A nanobody against a Myxococcota response regulator

Let's begin with a single aspartate. It sits on a helix of our target, a response regulator from Myxococcota, and in the starting model a nanobody's CDR2 loop gathers around it, offering hydrogen bonds from its backbone. Every structure we discuss, and every gain, loss or draw, is estimated by computation and not measured.

Here is the target, possibly one domain of a larger protein: MRILVVEDQDSIRKMIEALVQARGYSVTAVANGAKAIDVATTDPPKLVLLDLMLPGQYDGFEVCRRLRADPTTRSIPVIIISALDDPDSRAKATDAGANAYYTKPFSPIALLKEIERQVGAG

And here is our starting binder: QVQLQESGGGLVQPGGSLRLSCAASGSTDSIYRMGWYRQAPGKQREQVATIGWFGSTYYADSVKGRFTISRDNAKNTVYLQMNSLKPEDTAVYYCNALSYIGAYKSEESWGQGTQVTVSS

Numbering runs sequentially along each chain, without an antibody scheme. That aspartate is the target's Asp38. The binder's CDR1 lies by target Thr41 and Asp70, while CDR3 reaches target Arg65, Arg66 and Ala69. Mutations are always in the binder, and each mutant is made from the running best and compared with it.

We start in CDR2 with S56N and T57P. Ser56 hydrogen-bonds to target Lys35 and Asp38 and lies against Val39 and Thr42, while Thr57 only grazes Thr42. Under this pair, the predicted affinity moves downward. Asn56 gains a hydrogen bond to Thr42 but lacks the serine's side-chain bonds to Lys35 and Asp38. That exchange may be costly, though proline could also strain the loop.

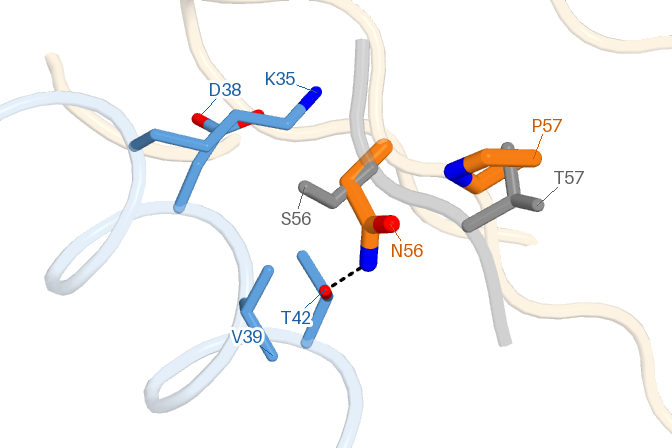
S56N and T57P near target Lys35, Asp38, Val39 and Thr42, with old side chains gray, new ones orange and target residues blue. Each close-up shows one of several predicted models, with close polar atoms joined by dashes; the text follows the consensus of the predictions, so the two can differ.

Next is Y32L, in CDR1. Tyr32 rests against target Thr41 and Asp70 and hydrogen-bonds to the latter. In the calculations, Y32L appears highly detrimental to binding. No reliable bound arrangement emerges. Leucine cannot make that hydrogen bond, and its branched shape may fit poorly.

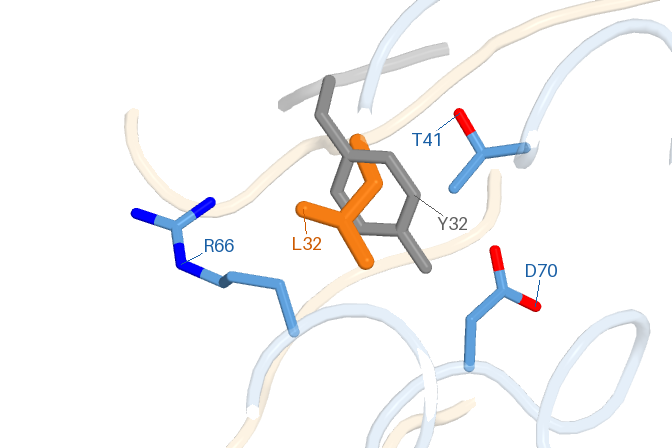
Y32L beside target Thr41, Arg66 and Asp70.

Now we combine Y32M with S56R, replacing both the tyrosine bonded to target Asp70 and the serine bonded to Lys35 and Asp38. Built from the running best, still our starting design, this mutant is predicted to be much the weaker binder. The model cannot place it with confidence. Arginine may be too large for the serine's spot beside target Lys35, but we cannot separate the two mutations.

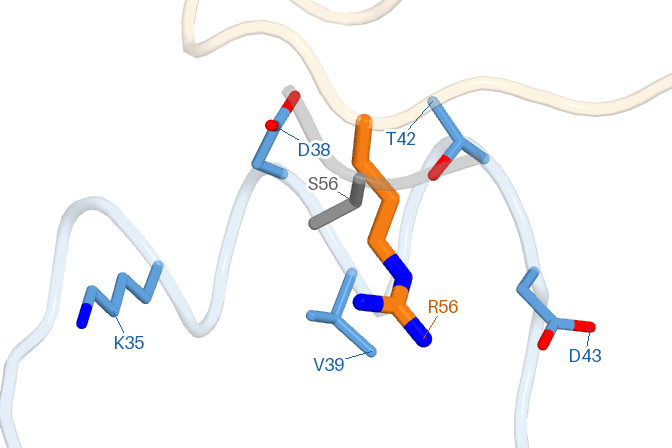
S56R near target Lys35, Asp38, Val39 and Thr42.

Y32M comes again, now with Y58G in CDR2. Binder Tyr32 contacts target Thr41 and Asp70, and binder Tyr58 leans on target Thr42. Our calculations indicate that this pair favors complex formation, and it becomes the running best. Met32 lies against target Arg66, and Gly58 hardly reaches Thr42. Binder Arg33 trades its bond to the target's Thr41 backbone for a salt bridge with Asp70. Binder Thr50 meets target Thr42 and Leu98 meets Asp70, although binder Ser106 loses a backbone bond to target Ala69. Removing two rings may let the interface resettle, but neither mutation can claim the credit alone.

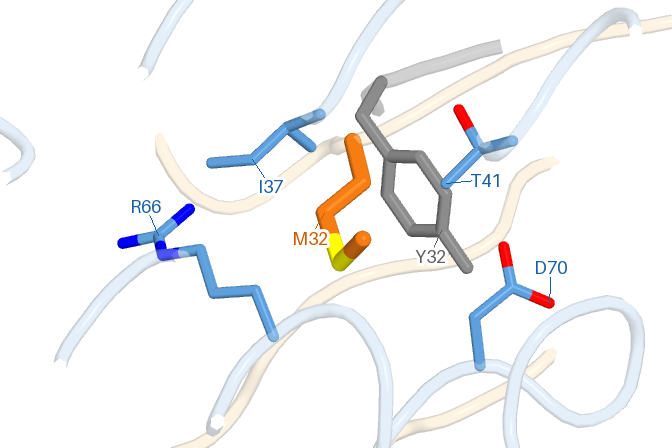
Y32M among target Ile37, Thr41, Arg66 and Asp70.

In CDR3 we try S106G. Ser106 touches target Ala69 and hydrogen-bonds to its backbone. Given this mutation, the binder is predicted to bind better, so we carry it forward. Gly106 restores the backbone-to-backbone hydrogen bond with Ala69. Glycine's flexibility and lack of a side chain probably help the two main chains line up.

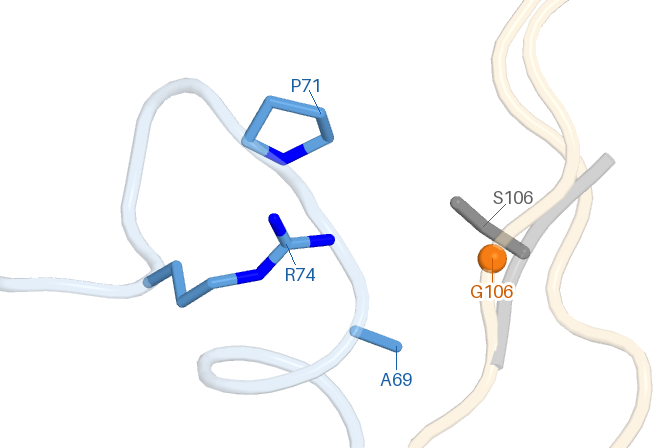
S106G near target Ala69, Pro71 and Arg74.

Back in CDR1, R33N replaces the arginine that touches target Thr41 and forms the salt bridge with Asp70. Under R33N, the predicted affinity falls steeply. We get no trustworthy complex. Asparagine is shorter and neutral, so the lost charge pairing is a plausible cause.

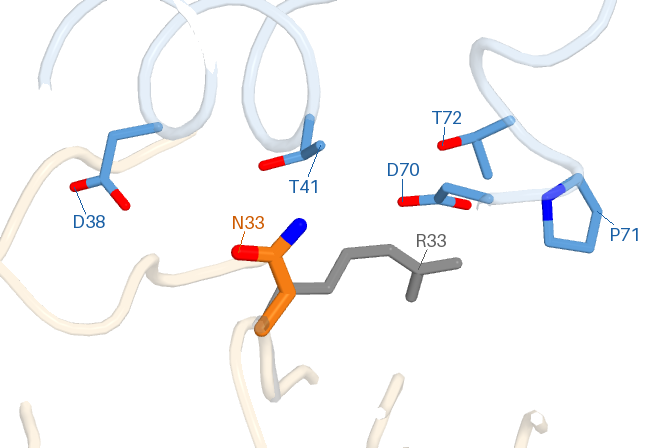
R33N, laid onto the earlier design's pose, near target Thr41, Asp70 and Thr72.

Take L98I and Y100R together in CDR3. Leu98 sits against target Asp70 and Pro71, and Tyr100 against Arg66 and Ala69. The pair appears strongly detrimental to predicted binding. Ile98 keeps the leucine's partners. Arg100 forms a salt bridge with target Glu62, but also brings positive charge close to Arg65 and Arg66. Repulsion may outweigh the bridge, though the isoleucine could contribute too.

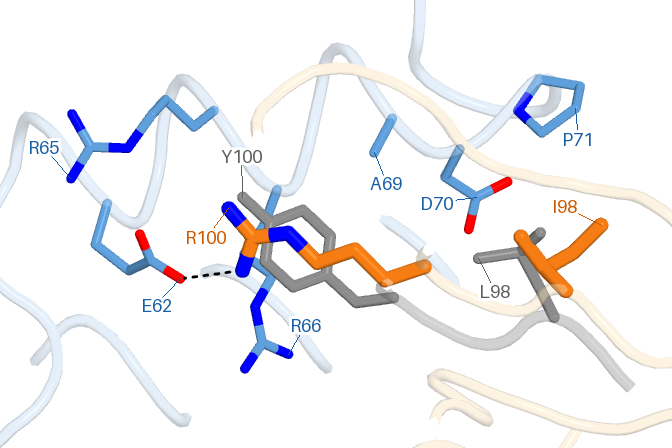
L98I and Y100R near target Glu62, Arg65, Arg66, Asp70 and Pro71.

Y100W puts a larger ring in place of that same tyrosine against target Arg66 and Ala69. This mutant is modelled as a far weaker binder than the running best. Trp100 keeps Arg66 but leaves Ala69 for target Ile37 and Tyr58. Despite new hydrogen bonds elsewhere, binder Met32 loses target Arg66 and binder Phe54 loses target Tyr58. The bigger ring seems to displace its neighbors.

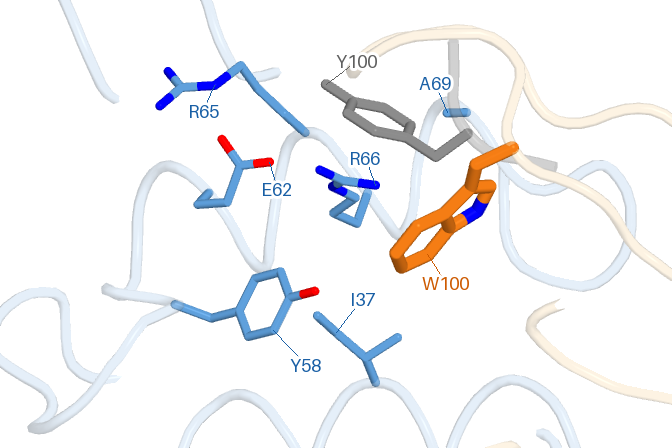
Y100W among target Ile37, Tyr58, Arg66 and Ala69.

Now consider F54Y with K105G. In CDR2, Phe54 contacts target Ala34, Asp38 and Tyr58, with a backbone bond to Asp38. In CDR3, Lys105 just brushes target Ala69. Our calculations indicate that the pair disfavors complex formation. Tyr54 keeps those contacts and adds hydrogen bonds to target Gln57 and Tyr58. But CDR3 lets go of target Arg65 and Pro71, and Gly106 loses its bond to Ala69. Consecutive glycines may loosen that loop, although neither mutation is tested alone.

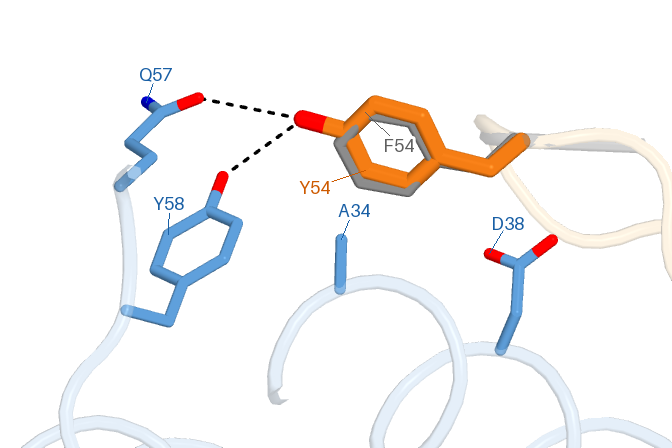
F54Y beside target Ala34, Asp38, Gln57 and Tyr58.

G52H introduces a ring in CDR2, where Gly52 makes only glancing contact with target Asp38 and Thr42. With this mutation, the binder is expected to bind much worse. No convincing pose is found. A lightly touching glycine need not mean spare room, and histidine may crowd the loop against the helix.

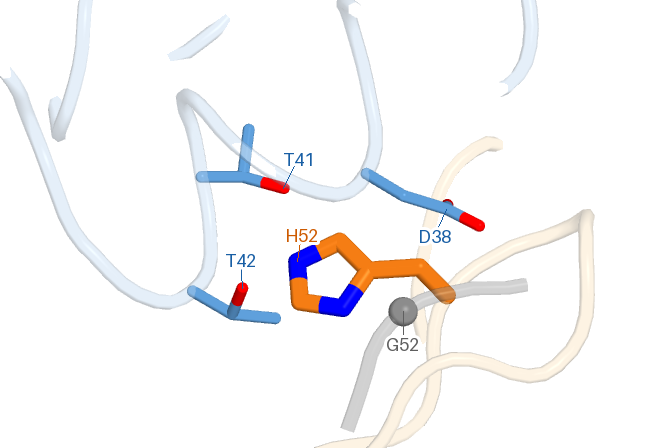
G52H near target Asp38, Thr41 and Thr42.

Nearby, T50Y replaces the threonine resting on target Thr42. Under T50Y, the computed affinity drops sharply. The model does not settle on a complex. Tyrosine is probably too bulky for a space that threonine already spans.

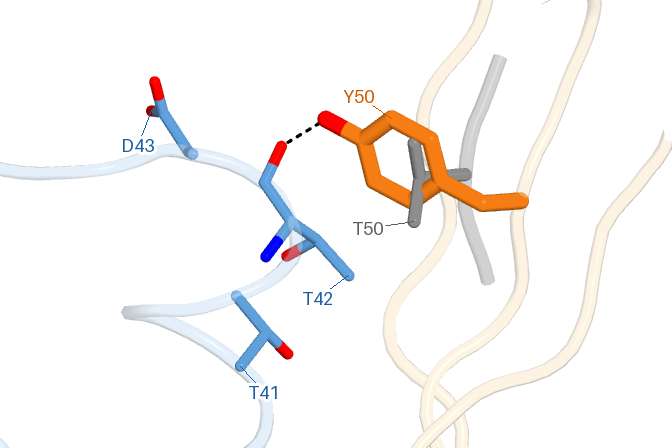
T50Y beside target Thr41, Thr42 and Asp43.

We return to CDR3 for Y104R, where Tyr104 lies against target Arg65 and Asp95. Y104R appears beneficial to predicted binding and joins the running best. Arg104 runs along target Arg65, Arg68 and Ala96 and hydrogen-bonds to the backbone of Asp95. Its charge is close to that of Arg68, but the broader contact and new bond seem to outweigh the repulsion.

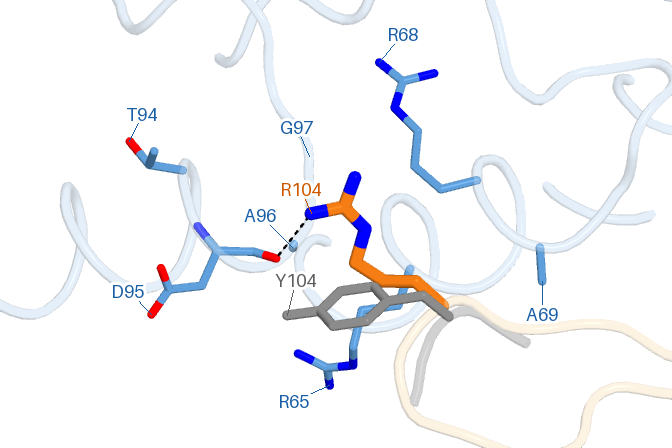
Y104R among target Arg65, Arg68, Asp95 and Ala96.

Next door, K105F replaces the lysine that skims target Ala69. Built from our new running best, this mutant is predicted to be the weaker binder by a wide margin. Phe105 reaches target Arg74, but binder Leu98 loses target Pro71 and binder Arg104 loses target Arg65. The new contact may pull the loop out of position.

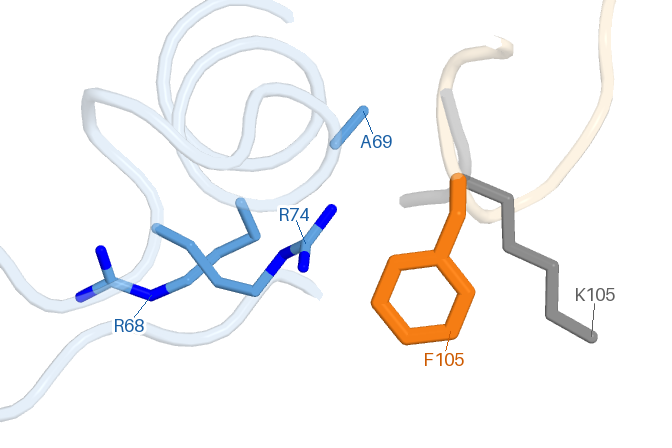
K105F near target Arg68, Ala69 and Arg74.

Then we pair T57H with Y100G. Thr57 scarcely meets target Thr42, while Tyr100 covers Arg66 and Ala69. Our calculations indicate that the pair strongly disfavors complex formation. There is no dependable pose to inspect. Losing the ring's contact surface is a reasonable suspect, but the histidine may share responsibility.

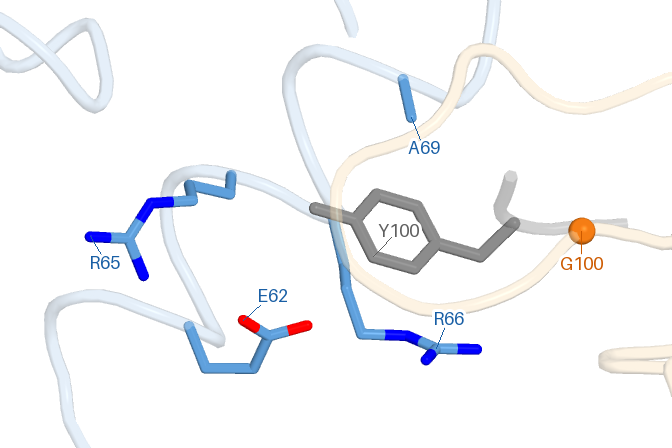
Y100G near target Glu62, Arg65, Arg66 and Ala69.

L98F enlarges the leucine that sits on target Asp70 and Pro71. Given L98F, the binder is expected to bind about the same, and we keep leucine. Phe98 holds both partners and adds target Ala69, while binder Gly106 loses its backbone bond to that alanine. The gain and loss may cancel.

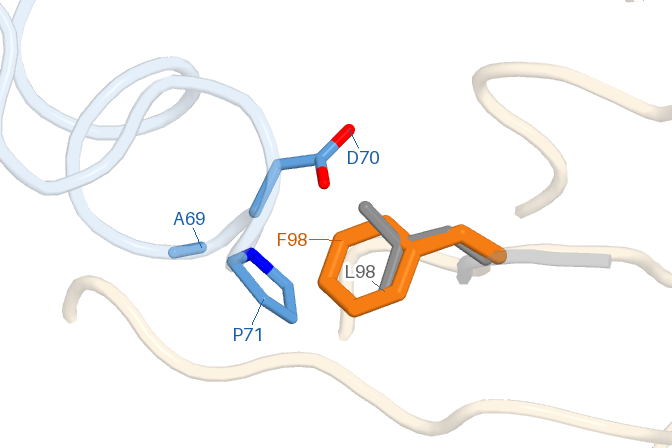
L98F beside target Ala69, Asp70 and Pro71.

We revisit Y100W, now with Arg104 in the binder and Tyr100 still against target Arg66 and Ala69. Under this mutation, the predicted affinity moves far downward. This time no credible pose forms, again suggesting that tryptophan fits the space poorly.

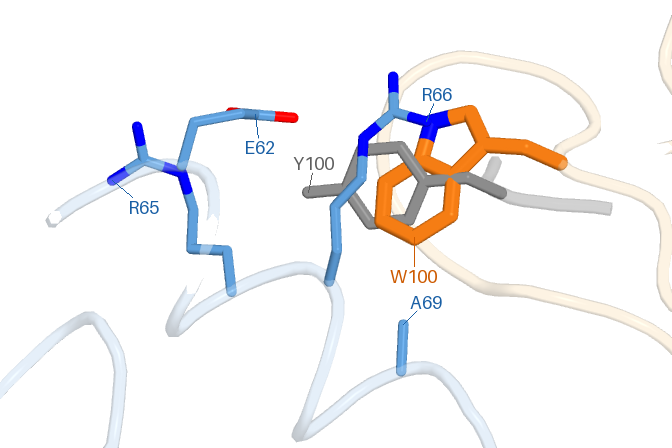
Y100W near target Glu62, Arg65, Arg66 and Ala69.

Now take G55H with R104I. Gly55 in CDR2 bonds through its backbone to target Asp38, and Arg104 contacts target Arg65, Arg68 and Ala96 while bonding to the Asp95 backbone. The pair appears severely detrimental to predicted binding. The complex cannot be modelled confidently. Histidine may distort the CDR2 turn, and isoleucine cannot supply arginine's hydrogen bond, so either could be responsible.

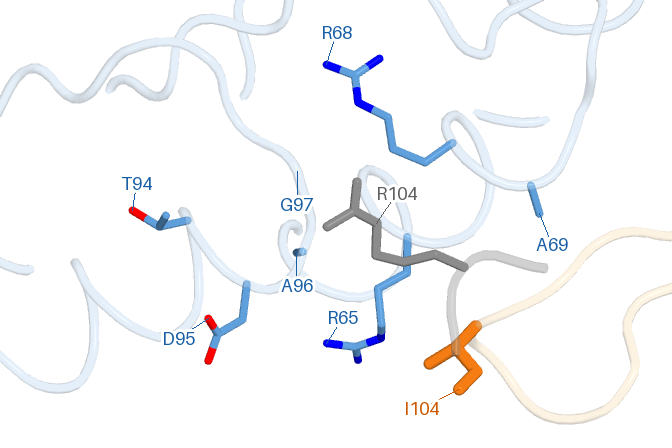
R104I, laid onto the earlier design's pose, near target Arg65, Arg68, Asp95 and Ala96.

That leaves the design carrying Y32M, Y58G, S106G and Y104R as our overall best. It has a confidently modelled interface and is predicted to bind far better than the start.

Here is its sequence: QVQLQESGGGLVQPGGSLRLSCAASGSTDSIMRMGWYRQAPGKQREQVATIGWFGSTGYADSVKGRFTISRDNAKNTVYLQMNSLKPEDTAVYYCNALSYIGARKGEESWGQGTQVTVSS

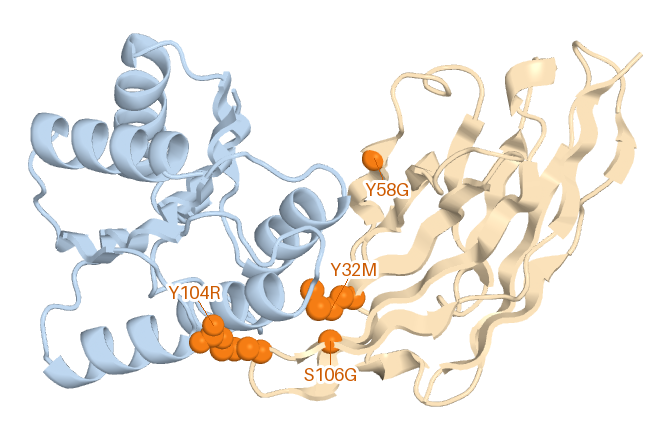
The whole final complex, with the target pale blue, the binder pale orange and side chains that differ from the start as orange spheres.

So what does this target want? At its Asp38, the predictions favor a compact CDR2, with binder residues 53 to 56 offering backbone hydrogen bonds, Ser56 adding its hydroxyl, and Phe54 covering target Ala34 and Tyr58. Facing target Thr42, they favor small side chains, with threonine at binder position 50 and glycine at 52. The binder's Gly58 and Met32, the latter against target Arg66, are supported as a pair.

Across the rest of the site, they favor binder Arg33 for a salt bridge to target Asp70, and leucine or phenylalanine at 98 over target Pro71. They prefer tyrosine at 100 against target Arg66 and Ala69, arginine at 104 to reach the target's Asp95 backbone, and glycine at 106 to pair with the backbone of Ala69.

They argue against rings at binder positions 50 and 52, leucine in place of Tyr32, asparagine at 33, tryptophan at 100 and phenylalanine at 105. Above all, they favor additions that leave the existing interface in place, because several mutants gain a contact, give up others, and are predicted to bind worse.